# Side-chain changes in a minibinder against a four-helix bundle protein

The target is a four-helix bundle protein, with the sequence: MSINSYRDILVWQQAMELVTAIYKSTETWPREEIYGLTSQIRRAAVSIPANIAEGYGRDTRGAYQQFLRIAQGSLKEMETHLLIAEQLGFIAKERAEPIMAMGESIGKLLRLLIRKLSET

The starting binder is: ISFFSKPPKEGDWKEYREEFRKALEAYLKEQEEKGNTSSAVSFARWALSQIDDLSDVRLWVAAQIFQKLTQ

Predicted structure:
């Protein structure tokens, strides 16, 4: 078991924690947003660990890397939706900050893993 | 719920999907009878609505999320 396997597990575990944080924090958002911003941020959040897990099972580093890049895109979508929610007053800055910090950690781990997969 | 913690062997995904469907349906029925609403209930409804369209890996991830939200 290589050190890369440990990092893959860590980023997935952090992404799973992010999903639960998003679902719990969006419980109090306006009900009008159930099919709007709430739905969009929850879908983006769920996509992050889903794509990490899909890539982890792939046979090639290139395929794995492609899924990690999709996860990066989903992370950016989630972060953008969270910033929009903050601007609209659905979430206080202080409540959003820990979620953004989780996203920053996931983003760093994804970049490191993608860089390592590019090195031959 | 512990049934869902291990990914199934190849070929066992049909059983995993049906057991997850049953767990989601039972959970929602119980919460509806109690009048409960929560993020876990919202997730369970979403997962059930998507359950036939989820890939095997996404099915497993959805089950892990469900466990985390209901613990």
């Amino acid at each position: 078991m290589s050190i890369n396997s440990y990092r893959d597990i860590l980023v997935w575990q952090q992404a799973m924690e992010l999903v639960t944080a998003i679902y719990k924090s969006t419980e109090t958002w306006p009900r009008e947003e159930i099919y709007g911003l709430t739905s969009q941020i929850r879908r983006a959040a769920v996509s992050i660990p889903a794509n990490i897990a899909e890539g982890y099972g792939r046979d090639t580093r290139g395929a794995y890397q492609q899924f990690l890049r999709i996860a990066q895109g989903s992370l950016k979508e989630m972060e953008t939706h969270l910033l929009i929610a903050e601007q609209l007053g659905f979430i206080a800055k202080e409540r959003a900050e820990p979620i953004m910090a989780m996203g920053e950690s996931i983003g760093k781990l994804l970049r490191l893993l993608i860089r390592k997969l590019s090195e031959t | 719920i512990s049934f869902f913690s291990k990914p199934p062997k190849e070929g066992d995904w049909k059983e995993y999907r049906e057991e997850f469907r049953k767990a989601l349906e039972a959970y929602l029925k119980e919460q509806e009878e109690k009048g409960n609403t929560s993020s876990a209930v919202s997730f369970a409804r979403w997962a059930l609505s998507q359950i036939d369209d989820l890939s095997d890996v996404r099915l497993w991830v959805a089950a892990q999320i469900f466990q985390k939200l209901t613990q």

All structures and binding effects described here are inferred by computation rather than observed in experiments.

## 1. F43P

The F43P variant's affinity for the target is estimated to be far lower than that of the starting design, which serves as the current lead. F43, in helix 2 of the binder, rests against target Y23, and with proline there the binder cannot be placed reliably. Proline removes the aromatic ring and also lacks the backbone NH that a helix uses for hydrogen bonding, so either loss could be responsible.

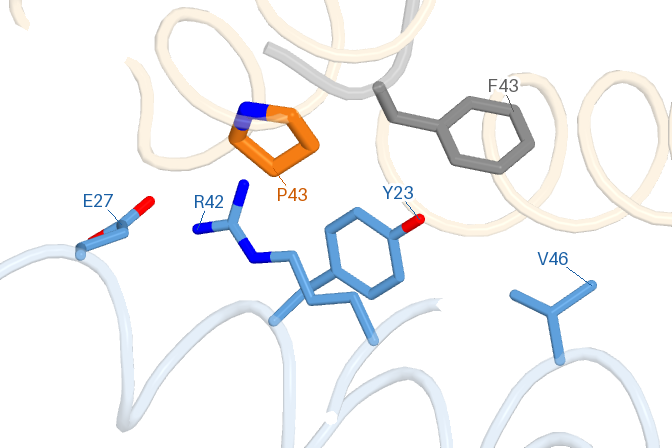
F43P near target Y23, E27, R42 and V46, with the old side chain in gray, the new one in orange and the target's residues in blue. Each close-up shows one of several predicted models, with close polar atoms joined by dashes; the discussion ignores those that don't recur across predictions.

## 2. L69E

Computationally, the binder carrying L69E binds very unfavorably compared with the current lead. L69, in binder helix 3, lies against target T20 and Y23, whereas the variant has no well-defined binding mode. Glutamate is close to leucine in size, but its charge is costly to remove from water, which probably makes it a poor partner for this uncharged patch.

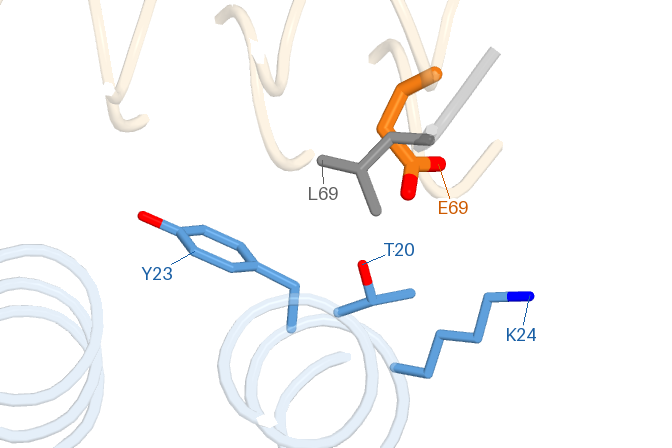
L69E beside target T20, Y23 and K24.

## 3. S39T

With S39T, the binder is predicted to underperform the current lead by a wide margin. S39, in binder helix 2, touches target Y23 and E27 and hydrogen bonds to that glutamate through both backbone and side chain. Threonine keeps the hydroxyl, yet the modelled complex becomes uncertain. Its extra methyl group may crowd the site or disturb the local backbone: even a conservative mutation changes shape.

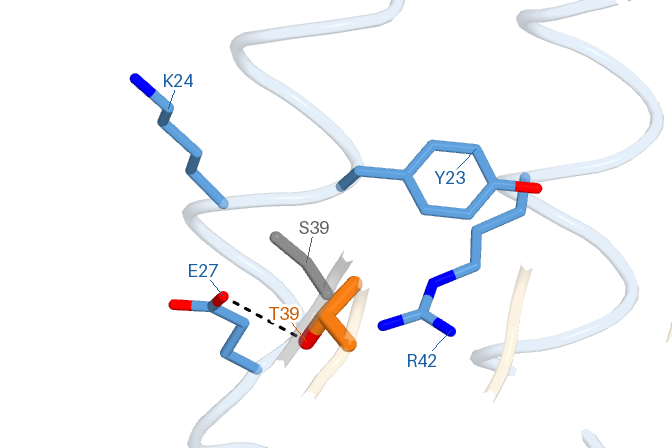
S39T with target Y23, K24, E27 and R42.

## 4. F43I

For F43I, the estimated affinity falls far below that of the current lead. The phenylalanine's contact with target Y23 gives way to a complex too uncertain to interpret. Isoleucine is hydrophobic and retains the backbone NH, so those properties alone seem insufficient. A flat ring probably meets the tyrosine better than a side chain that branches close to the backbone.

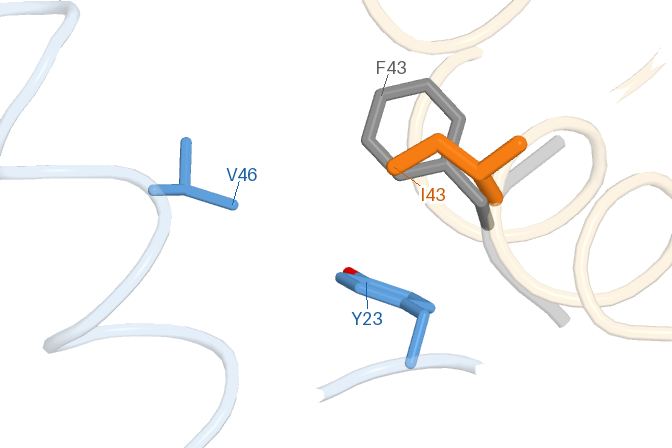
F43I next to target Y23 and V46.

## 5. R58Q

In the calculations, the R58Q variant binds much less favorably than the current lead. R58, in binder helix 3, lies over target A50, hydrogen bonds to target N51 and forms a salt bridge with target E54. No dependable arrangement emerges with glutamine. It can still form hydrogen bonds, but it is shorter and neutral, suggesting that arginine's reach, its charge or both are needed.

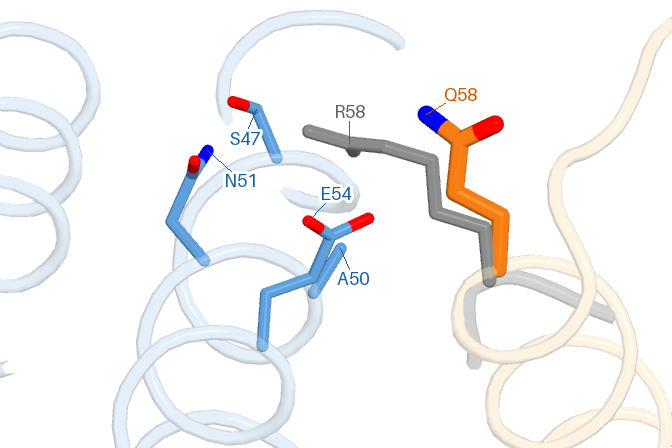
R58Q, with the variant laid onto the earlier design's pose, near target S47, A50, N51 and E54.

## 6. R58L

Carrying R58L, the binder is expected to perform far worse than the current lead, and its position on the target is unresolved. Leucine could in principle cover target A50, but it cannot replace the polar interactions with target N51 and E54. Nonpolar contact alone appears to be a poor substitute for arginine.

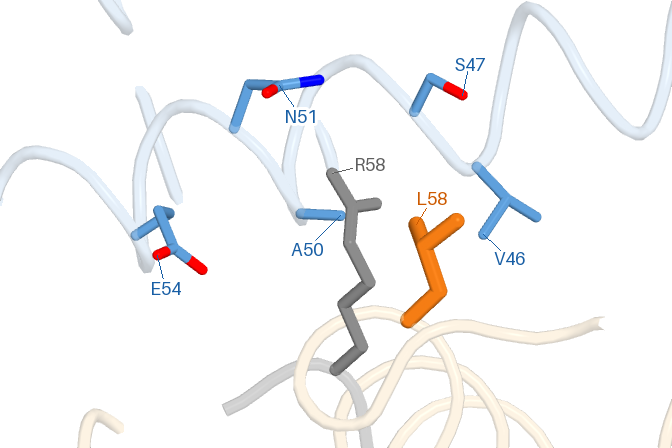
R58L among target V46, S47, A50, N51 and E54.

## 7. P7K

The P7K variant's affinity is estimated to be higher than that of the current lead. Position 7 lies in a binder loop, where neither proline nor lysine keeps a lasting contact with the target, so the contacts do not explain the gain. Altered loop flexibility or overall charge might contribute. P7K is carried forward, and this variant becomes the current lead.

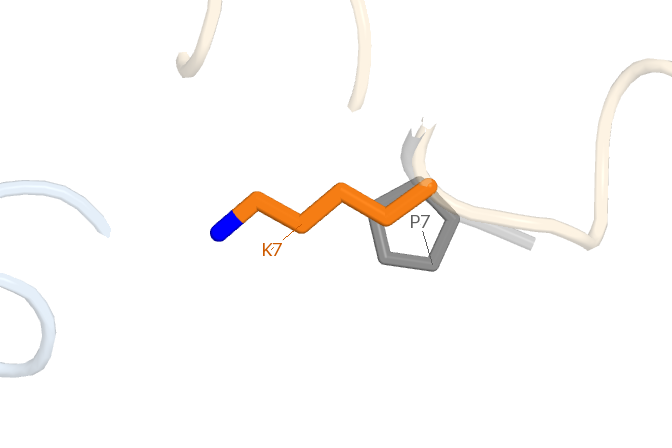
P7K, with no target residue close enough to be drawn.

## 8. R58L

Computationally, R58L, now on the P7K background, again binds far less favorably than the current lead. Here the arginine lies against target A50 and E54, with its hydrogen bond to target N51 and its salt bridge intact. Leucine once more leaves the binder without a reliable placement. The benefit of P7K evidently does not make this arginine dispensable.

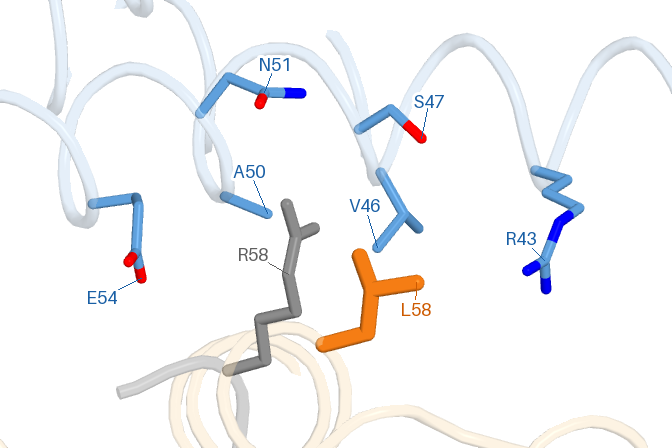
R58L with target R43, V46, S47, A50, N51 and E54.

## 9. F43V

With F43V, the binder is predicted to underperform the current lead. Valine still touches target Y23. Elsewhere, binder S42 gains contact with that tyrosine and binder K68 with target T20, while binder R58 stops resting against target E54.

Keeping a contact is not the same as keeping its quality, and the small valine probably covers less of the tyrosine than phenylalanine does. The decline is milder than for F43I, but the backgrounds differ, so valine and isoleucine cannot be ranked directly.

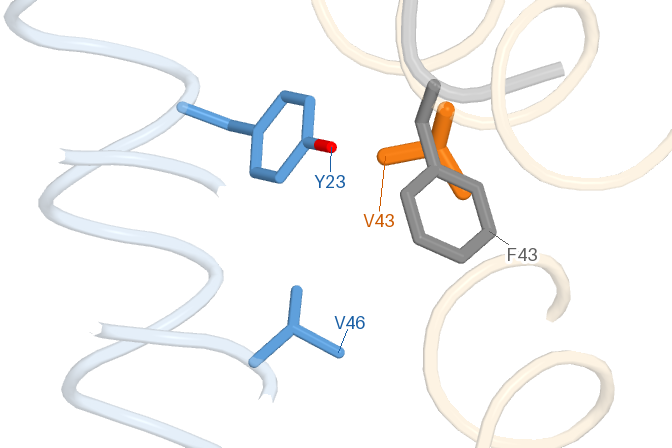
F43V beside target Y23 and V46.

## 10. W60K

The estimated affinity of the W60K variant is lower than that of the current lead. W60, in binder helix 3, sits against target W12, whereas lysine only grazes target Y6. Binder V57 also loses contact with target E54, and binder V61 with target A50. A new hydrogen bond from binder S42 to target R42 does not make up the difference. The pairing of tryptophans probably helps seat this part of the helix.

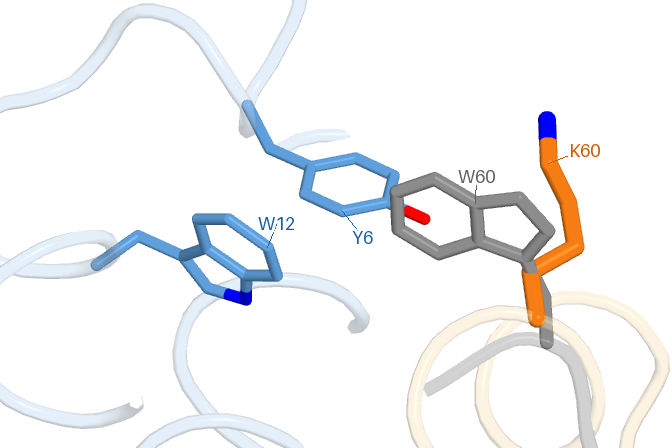
W60K near target Y6 and W12.

## 11. S39L

In the calculations, the binder carrying S39L binds much more poorly than the current lead. The serine touches target Y23 and E27 and makes a backbone hydrogen bond to the latter, while the leucine variant yields no trustworthy complex. Taken with S39T, this suggests that the site has difficulty accommodating larger, branched side chains, whether polar or nonpolar.

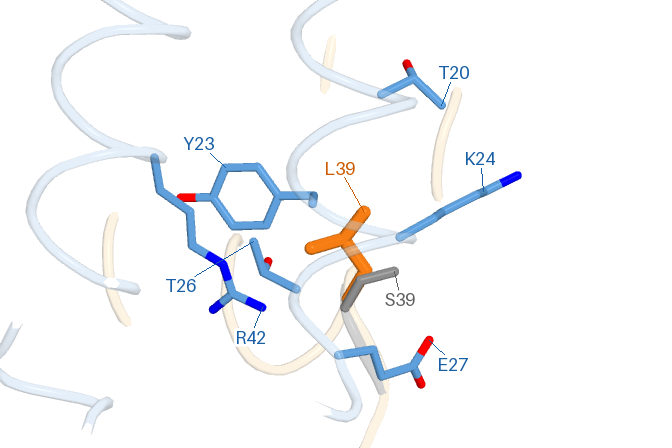
S39L, with the variant laid onto the earlier design's pose, among target T20, Y23, K24, T26, E27 and R42.

## 12. K68H

With K68H, the binder is expected to fall far short of the current lead. K68, in binder helix 3, lies along target M16 and forms a salt bridge with target E17. With histidine, the binding geometry is uncertain. Histidine is shorter and mostly uncharged at neutral pH, so it probably cannot reproduce lysine's combination of a flexible hydrocarbon stem and a positive tip.

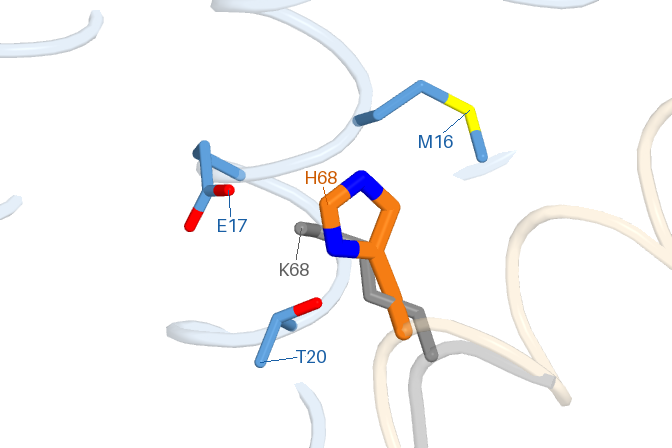
K68H next to target M16, E17 and T20.

## 13. L59V

The L59V variant's affinity is estimated to exceed that of the current lead. Position 59 is in binder helix 3, between the interface residues R58 and W60, but neither leucine nor valine engages the target consistently. The contacts offer no explanation, although an effect on the binder's own packing is possible. L59V joins P7K in the current lead.

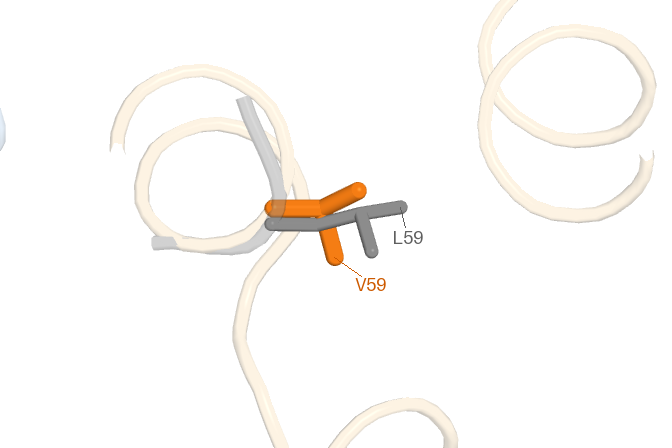
L59V, with no target residue near enough to be shown.

## 14. S39P

Computationally, the binder carrying S39P binds favorably compared with the current lead. Proline gives up serine's hydrogen bonds to target E27, but stays against target Y23 and E27 and adds target K24. Binder S42 also comes into contact with target Y23.

Since threonine and leucine both fare badly here, the advantage probably comes from proline's compact ring and constrained backbone. Position 39 appears to lie near the start of helix 2, where proline is generally better tolerated than farther in, which may help explain the contrast with F43P. The current lead becomes P7K/S39P/L59V.

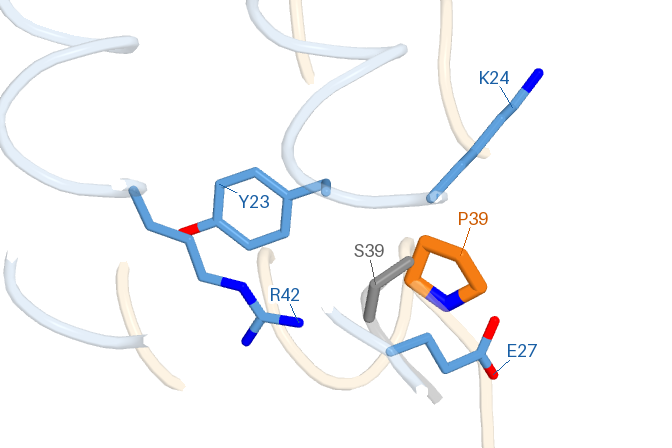
S39P with target Y23, K24, E27 and R42.

## 15. F4V

With F4V, the binder is predicted to perform like the current lead. F4, in the loop near the binder's N terminus, touches target Y56, while valine makes no persistent contact with the target. This aromatic contact therefore seems to contribute little, unlike those of binder F43 and W60. The mutation is not kept.

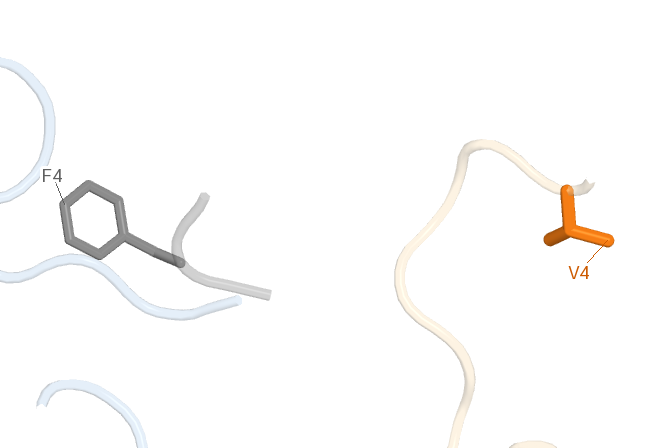
F4V, with the old binder laid onto the new pose and no target residue close enough to be drawn.

## 16. V61M

For V61M, the estimated affinity is below that of the current lead. V61, in binder helix 3, fits against target P49 and A50. Methionine keeps these contacts and reaches target M16, while binder Q64 gains contact with target M16 and binder L69 with target K24.

In exchange, binder R58 loses its hydrogen bond to target N51, binder I65 its contact with target V46, and binder K68 its contact with target M16. The longer side chain probably shifts the helix, trading useful interactions for less valuable ones.

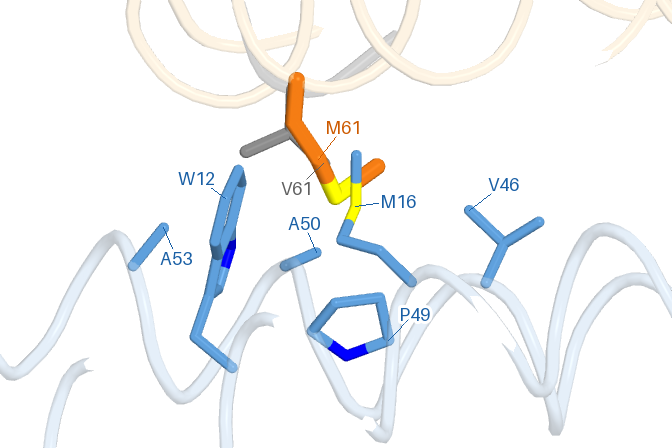
V61M among target W12, M16, V46, P49, A50 and A53.

## 17. F4Q

In the calculations, the F4Q variant binds comparably to the current lead. Glutamine loses the contact with target Y56 and finds no stable replacement. A polar residue thus does about as well here as a nonpolar one, supporting the view that binder position 4 is peripheral. The lead retains F4.

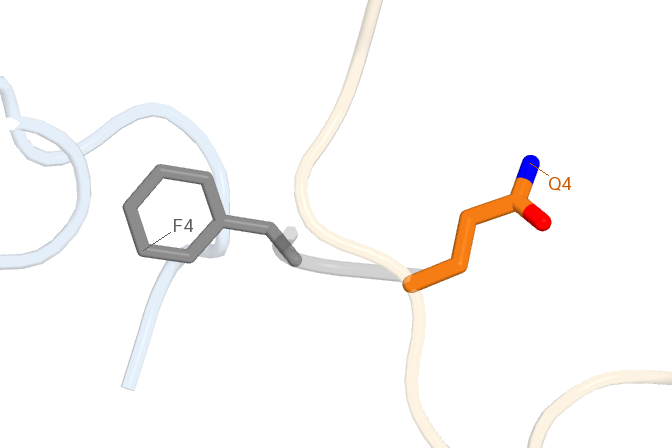
F4Q, with the old binder laid onto the new pose and no target residue near enough to be shown.

## 18. F4W

Carrying F4W, the binder is expected to perform about as well as the current lead. Tryptophan keeps the contact with target Y56 and extends to target I9 and A53. The added contacts bring no clear benefit, perhaps because holding a loop in place costs about as much as they return. The lead is unchanged.

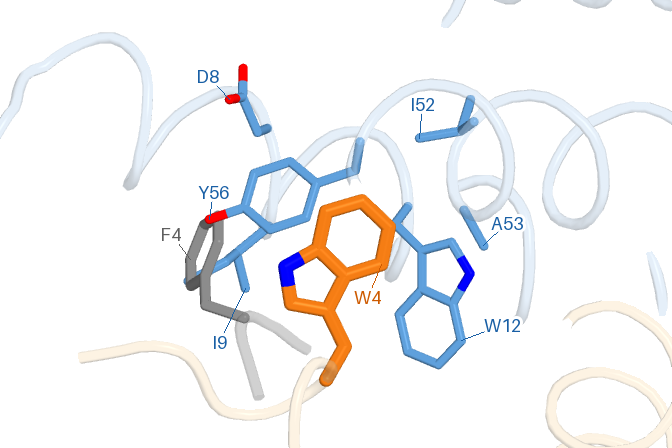
F4W, with the old binder laid onto the new pose, near target D8, I9, W12, I52, A53 and Y56.

## 19. V61W

The V61W variant's affinity is estimated to be far lower than that of the current lead. Valine's fit against target P49 and A50 is replaced by a complex with no settled geometry. Together with V61M, this points to limited space: flexible methionine is accommodated at a cost, while the large, rigid tryptophan probably keeps the surfaces apart. Binder V61 stays.

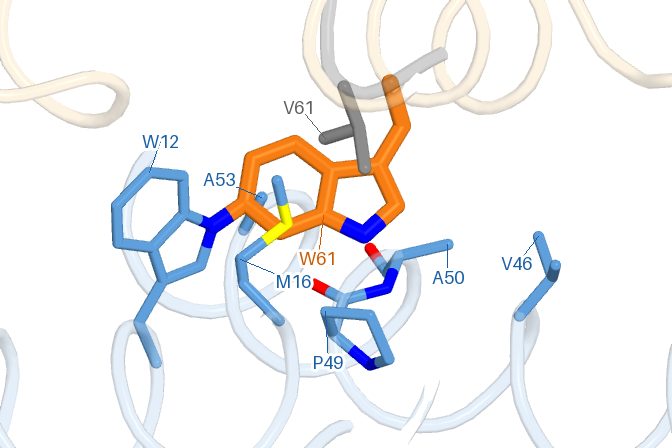
V61W among target W12, M16, V46, P49, A50 and A53.

## The final design and what the target wants

The best design overall is P7K/S39P/L59V, which has a confidently modelled interface and is predicted to bind far better than the starting design.

Its sequence is: ISFFSKKPKEGDWKEYREEFRKALEAYLKEQEEKGNTSPAVSFARWALSQIDDLSDVRVWVAAQIFQKLTQ

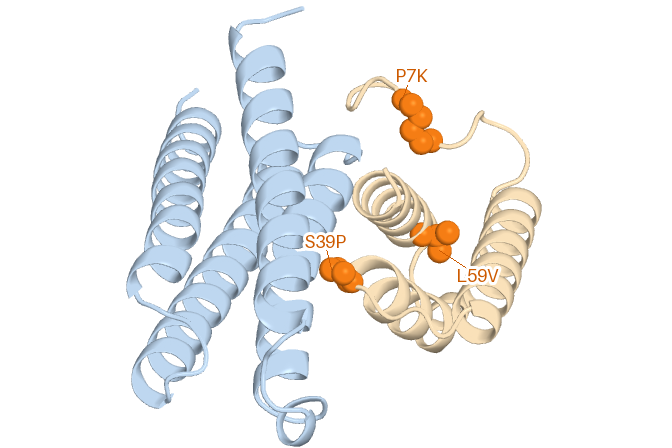
The whole final complex, with the target in pale blue, the binder in pale orange and the side chains that differ from the start as orange spheres.

The predictions favor a binder that covers the target's helical surface with closely fitted nonpolar side chains, flanked by salt bridges. Around target Y23, they favor a compact proline at binder position 39, an aromatic phenylalanine at 43 and a nonpolar leucine at 69. Along binder helix 3, they favor tryptophan at 60 against target W12 and a small valine at 61 against target P49 and A50. Long, positive side chains complete the pattern, with binder R58 reaching target N51 and E54, and binder K68 reaching target E17.

Binder F3, S42, W46, S55, V57, Q64 and I65 also contact the target in the final model, but no variant tests their importance. Binder position 4 accepts varied side chains with little predicted effect, while K7 and V59 are favored despite having no lasting contact with the target.

The predictions argue against threonine or leucine at binder position 39, replacing the aromatic rings at 43 or 60, removing the positive charges at 58 or 68, enlarging 61, and placing a negative charge at 69. Across these variants, suitable shape and charge appear to matter more than simply touching more of the target.